The target is a DRBM domain-containing protein from Candolleomyces, possibly just one domain of it: MVDGACAKFNNATLRLWNGRITSVVYVWETNDPDSPWRAEARLLEGDVVVRKFAQSSADRKQTAKDIAAETAWTWLCARYPTYDLINV

The starting design is a 92-residue minibinder: QKVSSETLRKLLELLLQRLKSKFDPREMRLIRKVLRKAAAEVEAEGVEEEQFPPVLEIIVMRQGAEEGEFSDAQQDIVMDSMREHYEELQSQ

Backbone model:
Amino acid sequence: MVDGACAKFNNATLRLWNGRITSVVYVWETNDPDSPWRAEARLLEGDVVVRKFAQSSADRKQTAKDIAAETAWTWLCARYPTYDLINV
Amino acid sequence: QKVSSETLRKLLELLLQRLKSKFDPREMRLIRKVLRKAAAEVEAEGVEEEQFPPVLEIIVMRQGAEEGEFSDAQQDIVMDSMREHYEELQSQ
């Protein structure tokens, strides 16, 4: 797990789109006793969801958020390699 | 330096030609609609060349979402094709 994954996701989004796009990680509780938390990173333009990333599951809320954010950040790095998103 | 209308037209033609082998005619009608709308939006906005790839791609994602039938798989195929051709067009 990458330290500061939520911050990296936010910073990468800002670098790519200069505030045009909002990075969000939604998190919610489920009925699964082993993995009660799910999260999903999203990219928004205004109120429109333009991209959703793979949902995470975890035993702790912050862990679910961090996994979801890392998924999104990793996707952005792979998609836009020339924009220096690894060191954000 | 803003992306020219000619660059956008050439990219659109190349993408549509290459995508025909990957999608059936109904899917291609949707893809053509999404790509034409996205190109028009980029042209009207005046997107800088340095930001062109990520801005075009987010607009394609939004237009595809707004059309309601653009699946994640279709989107990814289109986006991969766009990345493949960016450098080709810039070298012209």

All structures and outcomes here are predictions, with no measurement of affinity behind them.

The binder's third helix lies across the target, with P54 and I58 against the target's W17, and M61 and R62 against the strand carrying its V50. Salt bridges flank this patch, running from the second helix to the target's R20 and from the third and fourth mainly to its R51 and R79. Every replacement below is made in the binder, on the incumbent, meaning the best design so far.

What happens with D76Q and M79K, in the fourth helix? D76 forms a salt bridge with the target's R51, while M79 rests on its R79 and makes a backbone hydrogen bond to it. Predicted binding is far weaker, and no reliable pose emerges. Removing an acid and adding a base near two arginines probably works against the binder, though neither replacement can be blamed alone.

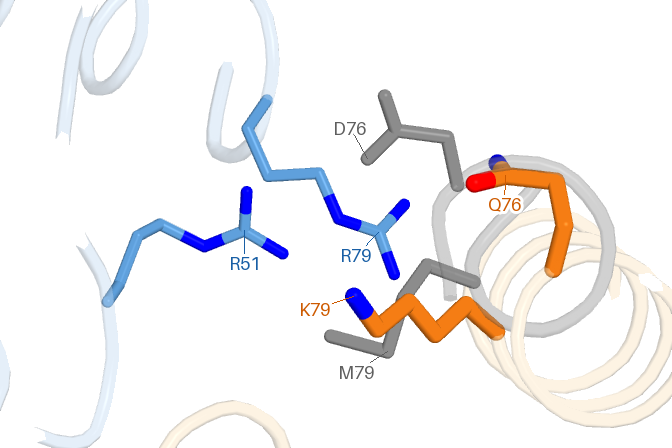
D76Q and M79K are shown by the target's R51 and R79, with old side chains gray, new ones orange and target residues blue. Dashes in these pictures mark polar contacts in a single prediction; a bond that most other predictions lack is treated as absent in the text.

How does R62L fare? This third-helix arginine lies against the target's V48 and V50 and pairs with its E45, although the like charge of its R20 is close. The replacement is predicted to diminish binding sharply, leaving the binder's placement uncertain. Leucine could suit the valines, but it cannot supply the salt bridge.

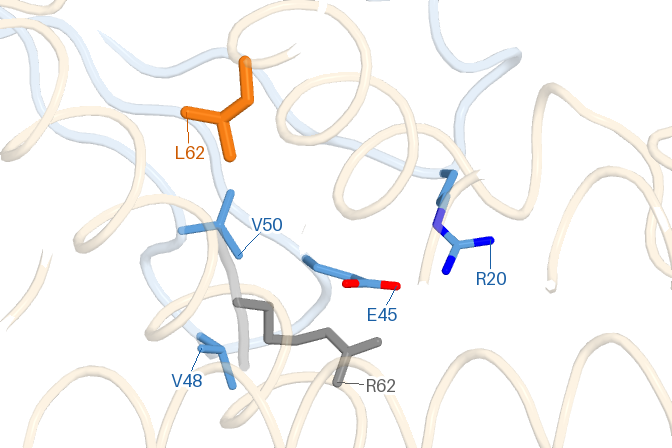
R62L is laid onto the earlier design's pose, beside the target's R20, E45, V48 and V50.

What about E50M with P54L, both in the third helix? E50 makes a backbone hydrogen bond to the target's Y83, and P54 nestles among its L16, W17, Y80 and Y83. The pair is expected to reduce affinity, and the complex cannot be modelled with confidence. Leucine may fit the aromatic cluster less well than a compact proline ring.

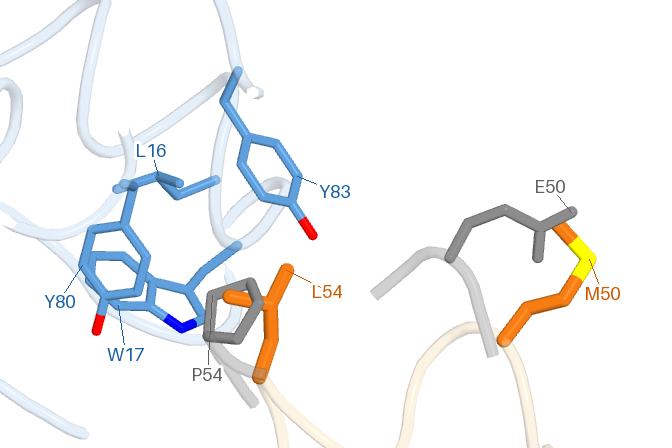
E50M and P54L appear with the target's L16, W17, Y80 and Y83.

What do Q51E and I58A do to the third helix? Q51 only grazes the target's L16, whereas I58 sits on its W17, I21 and V50. The combination is computed to be unfavorable. E51 finds no steady partner, and A58 keeps only the target's W17 and I21. The binder's Q75 gains a backbone hydrogen bond, but I59, M61 and R62 each lose some packing, perhaps because alanine underfills the patch.

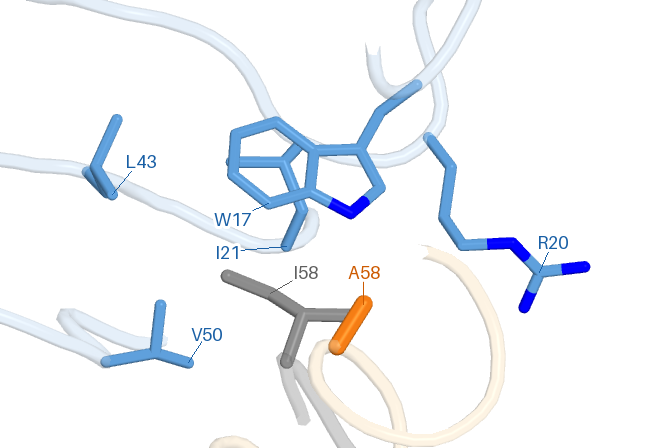
I58A is drawn among the target's W17, R20, I21, L43 and V50.

Does pairing I59E with Q75M make a difference? I59 leans on the target's R20, and Q75 hydrogen-bonds to its R51. Predicted binding is about the same, so the incumbent stays. E59 ends up near the like-charged target E45, M75 has no lasting contact, and the binder's R62 no longer crowds the target's R20. Either the old contacts matter little or the effects cancel.

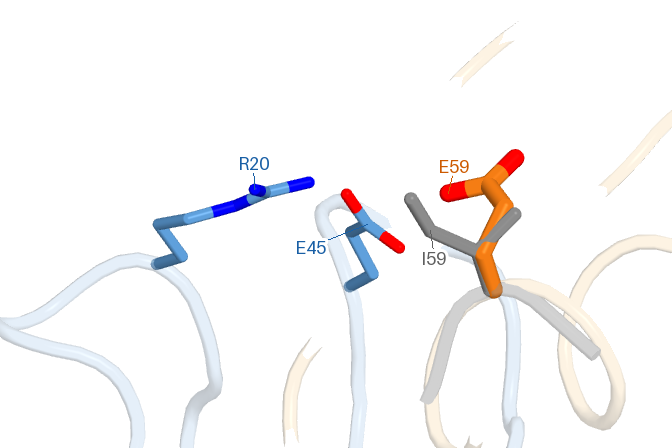
I59E is seen with the target's R20 and E45.

What follows from E57I and D76E? E57, in the third helix, bridges to the target's R79 and both touches and hydrogen-bonds to its Y80, while D76 pairs with its R51. This design is expected to reduce affinity greatly and yields no trustworthy pose. Isoleucine cannot make those polar bonds, and the longer acid at 76 may be misplaced.

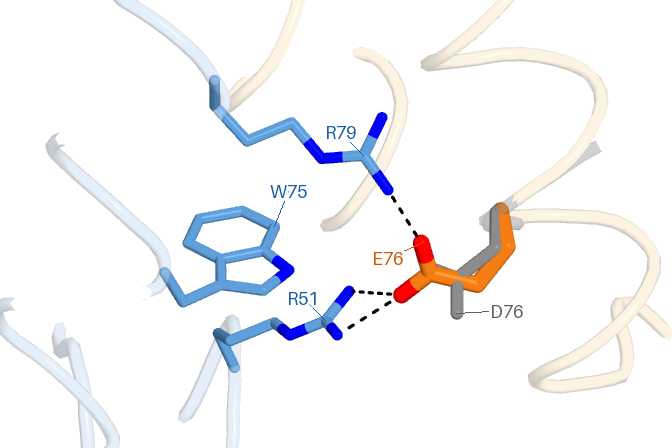
D76E is shown near the target's R51, W75 and R79.

How do the aromatic replacements E57W and R83F turn out? E57 bonds to the target's R79 and Y80, and the binder's R83 sits near that same positive R79. Predicted binding is weaker. W57 reaches the target's W17, L43, R51 and W75, and F83 lies on its R79 and Y80, but the binder's I58, I59 and M61 each lose a contact. The added packing apparently does not repay the lost polar bonds and disturbed neighbors.

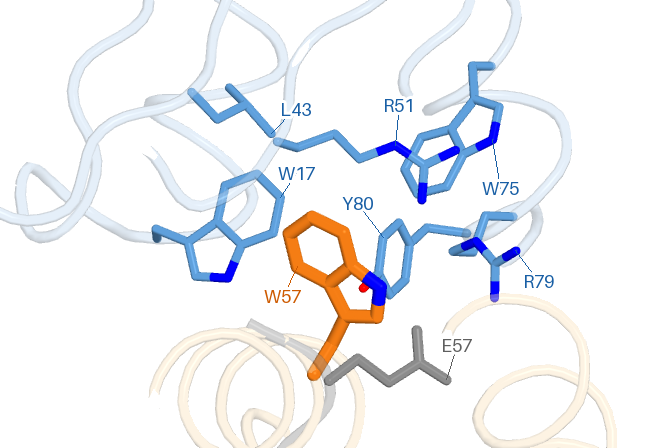
E57W appears with the target's W17, L43, R51, W75, R79 and Y80.

What does P54V do by itself, at the proline touching the target's L16, W17, Y80 and Y83? It is predicted to diminish binding. Valine keeps the three aromatic partners and the backbone hydrogen bond to W17, but not L16. The binder's E50 and I59 also lose their contacts, suggesting that proline helps seat the whole helix.

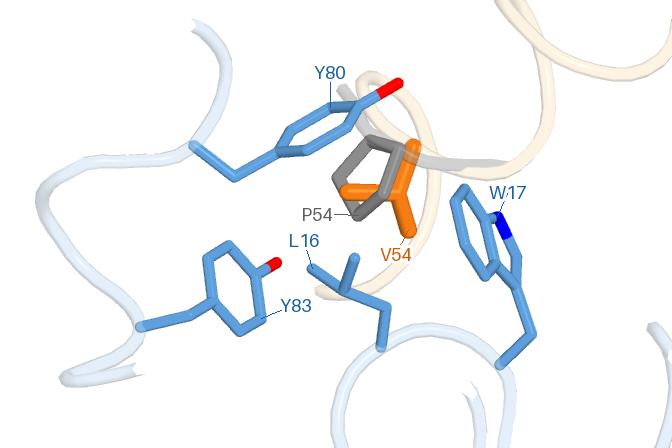
P54V is drawn against the target's L16, W17, Y80 and Y83.

And P54S, in that same cluster of target rings? It is computed to be strongly unfavorable, with no dependable docking. Small, polar serine offers the rings little surface, which may explain why it fares worse than valine.

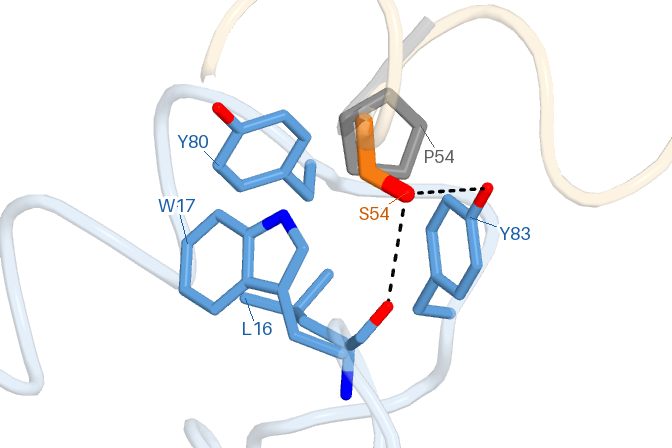
P54S is shown among the target's L16, W17, Y80 and Y83.

What comes of R62F, where arginine covers the target's V48 and V50 and pairs with its E45? Predicted binding is weaker, and the pose is unresolved. As with leucine, a hydrophobic side chain seems a poor substitute for one that combines reach with positive charge.

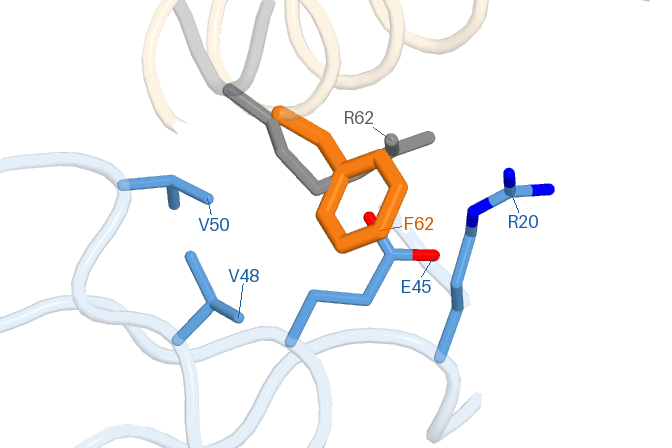
R62F is seen beside the target's R20, E45, V48 and V50.

How does P53R behave, at a third-helix proline that just brushes the target's Y83? It leaves expected affinity essentially unchanged and is not kept. R53 hydrogen-bonds to the backbone of the target's R79 and lies on its Y80, while the binder's R62 loses packing on the target's E45 and V48. Gains and losses may balance.

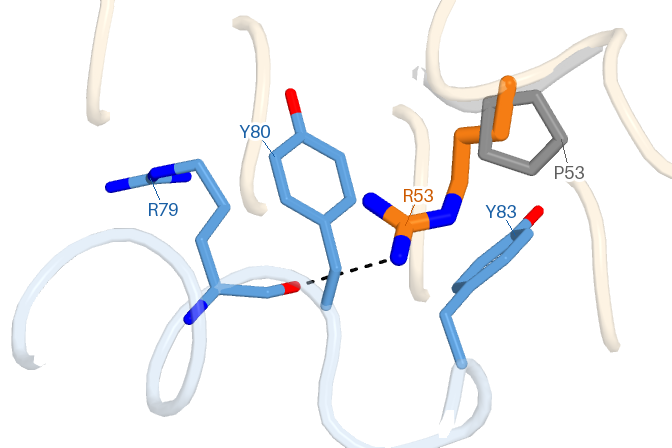
P53R appears near the target's R79, Y80 and Y83.

What is the effect of Q51G with M61Q? Q51 scarcely meets the target's L16, and M61 lies across its V50 and R51. The pair is predicted to diminish binding severely, and no clear binding mode remains. Glycine may loosen the helix, and glutamine puts a polar group on a nonpolar spot, but their shares cannot be separated.

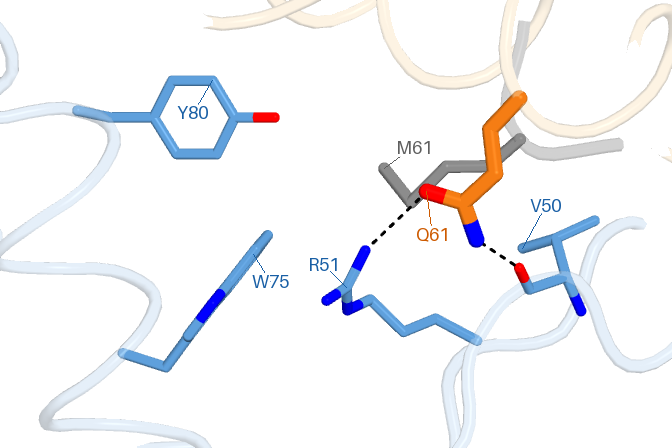
M61Q is drawn with the target's V50, R51, W75 and Y80.

Where does P54L lead when joined by M79R? P54 occupies the target's aromatic cluster, and M79 contacts the target's R79. Predicted binding is much weaker, without a credible pose. Leucine may again fit badly, and the new arginine, like lysine earlier, probably faces repulsion from the target's own.

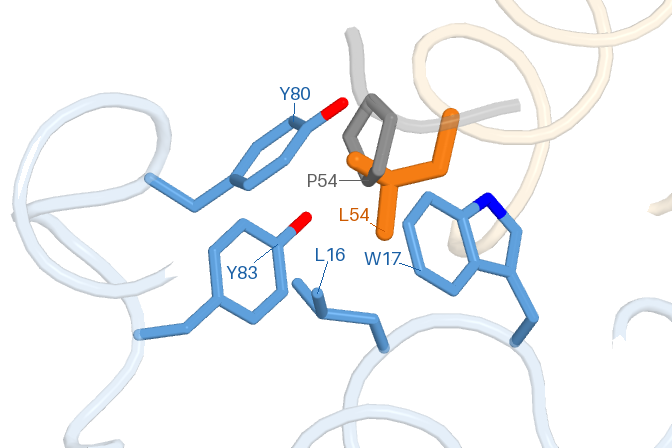
P54L is shown by the target's L16, W17, Y80 and Y83.

What about E45D together with R62T? The binder's E45, in the second helix, pairs with the target's R20, and R62 pairs with the target's E45. The design is computed to be unfavorable, and its position is uncertain. Shortening one side chain and removing the other's charge could compromise both salt bridges.

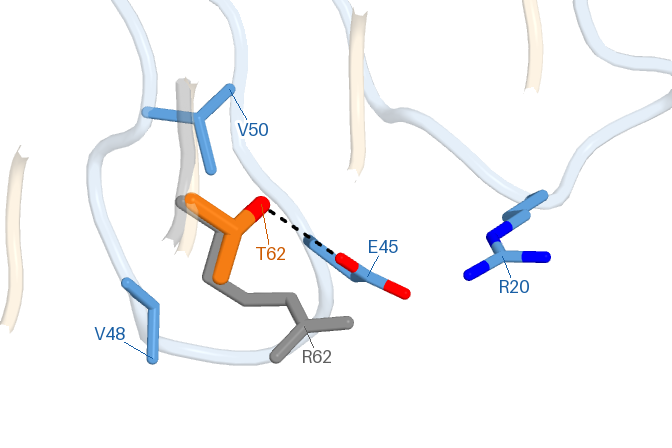
R62T appears with the target's R20, E45, V48 and V50.

How does I58M alone affect the contact with the target's W17, I21 and V50? It is expected to reduce affinity. Methionine keeps W17 and I21 but trades V50 for R20, and the binder's R62 slips off the target's V48. Isoleucine's stiffer, branched shape may fit better than a flexible chain.

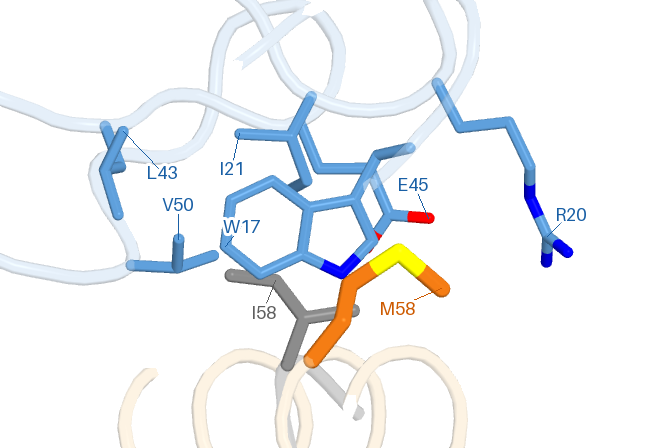
I58M is drawn among the target's W17, R20, I21, L43, E45 and V50.

What results from E57D and M79L? E57 bonds to the target's R79 and Y80, and M79 lies against that arginine. The pair is predicted to boost binding greatly and becomes the incumbent. D57 keeps all of glutamate's contacts, while L79 keeps methionine's and adds the target's W75. The binder's I58, I59 and R62 lose touch with the target's V50, R20 and V48, respectively. A shorter acid and extra packing on tryptophan may give a snugger fit, though neither replacement is tested alone.

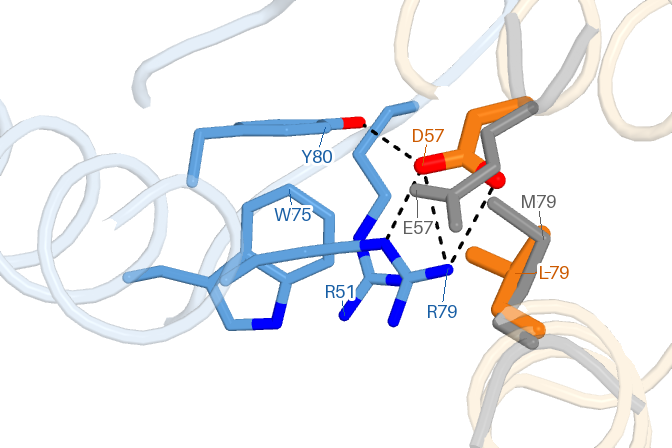
E57D and M79L are shown with the target's R51, W75, R79 and Y80.

How do R62N and L79Q fare on this incumbent? R62 pairs with the target's E45, and L79 rests on its W75 and R79. Predicted binding is far weaker, and no convincing pose is found. The two neutral amides presumably give up a salt bridge and hydrophobic packing at once.

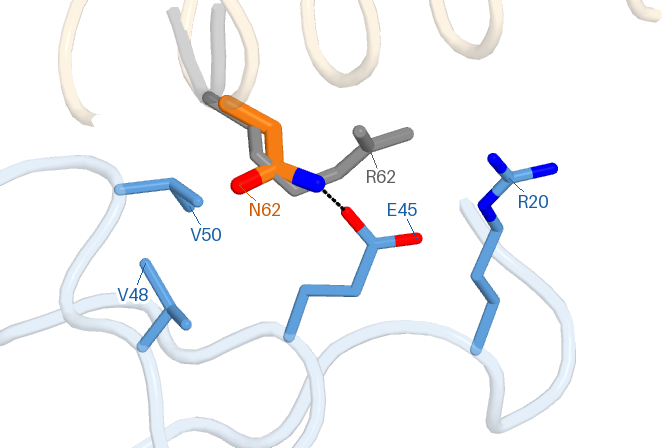
R62N is seen beside the target's R20, E45, V48 and V50.

What does I58A do alongside D80M? I58 touches the target's W17 and I21, and D80, in the fourth helix, bridges to its R79. Together they are expected to reduce affinity. A58 retains both partners, M80 hardly reaches the arginine, and the binder's M61 leaves the target's R51. Lost bulk, lost charge or both could be responsible.

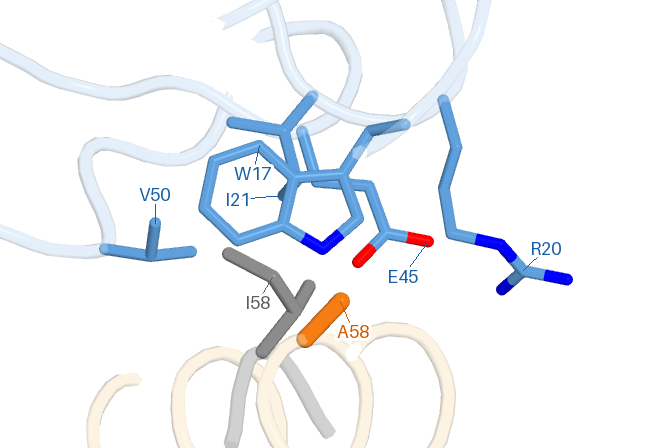
I58A appears with the target's W17, R20, I21, E45 and V50.

What happens with D72N, at a fourth-helix aspartate with no steady target contact? It is expected to enhance affinity and is carried forward. N72 lies against the target's R51 and hydrogen-bonds to the backbone of its K52, plausibly because an amide can donate a hydrogen bond where a carboxylate cannot. Meanwhile the binder's D57 loses its salt bridge to the target's R79, L79 loses its backbone bond there, and R83 no longer presses its like charge close.

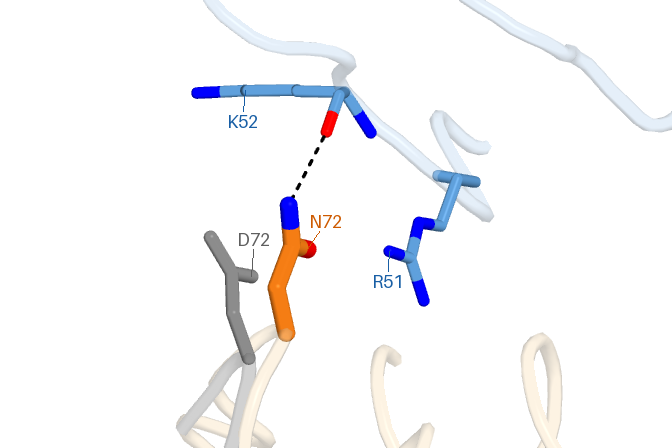
D72N is drawn next to the target's R51 and K52.

The best design overall carries E57D, D72N and M79L, with a confidently modelled interface and far stronger predicted binding than the start: QKVSSETLRKLLELLLQRLKSKFDPREMRLIRKVLRKAAAEVEAEGVEEEQFPPVLDIIVMRQGAEEGEFSNAQQDIVLDSMREHYEELQSQ

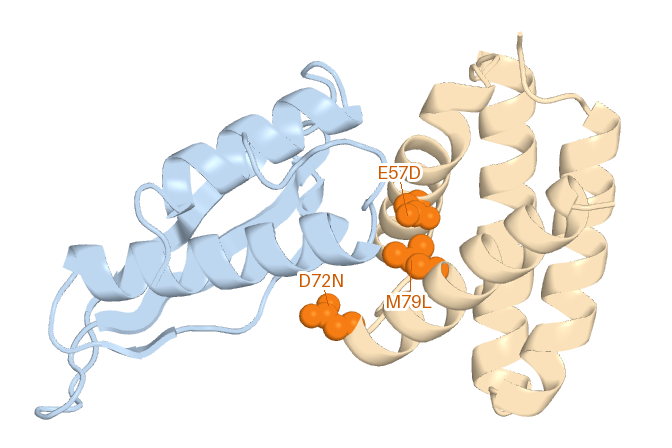
The final complex shows the target in pale blue, the binder in pale orange and the changed side chains as orange spheres.

What does this target want from a binder? The predictions favor a closely fitted nonpolar core: proline at binder position 54 against the target's W17, Y80 and Y83, and isoleucine at 58 on its W17 and I21. At 62 they favor arginine, paired with the target's E45, and at 72 an asparagine that reaches its K52 backbone.

On evidence from paired replacements, they also favor methionine at 61, aspartate at 57 bonding to the target's Y80, and leucine at 79 on its W75 and R79. Acids at binder positions 45, 76 and 80 are best left facing the target's R20, R51 and R79. Positions 53, 59 and 75 look more tolerant. The predictions discourage reshaping 54 or 58, removing the charge at 62, putting bulky hydrophobes at 57, and placing basic or polar side chains at 79.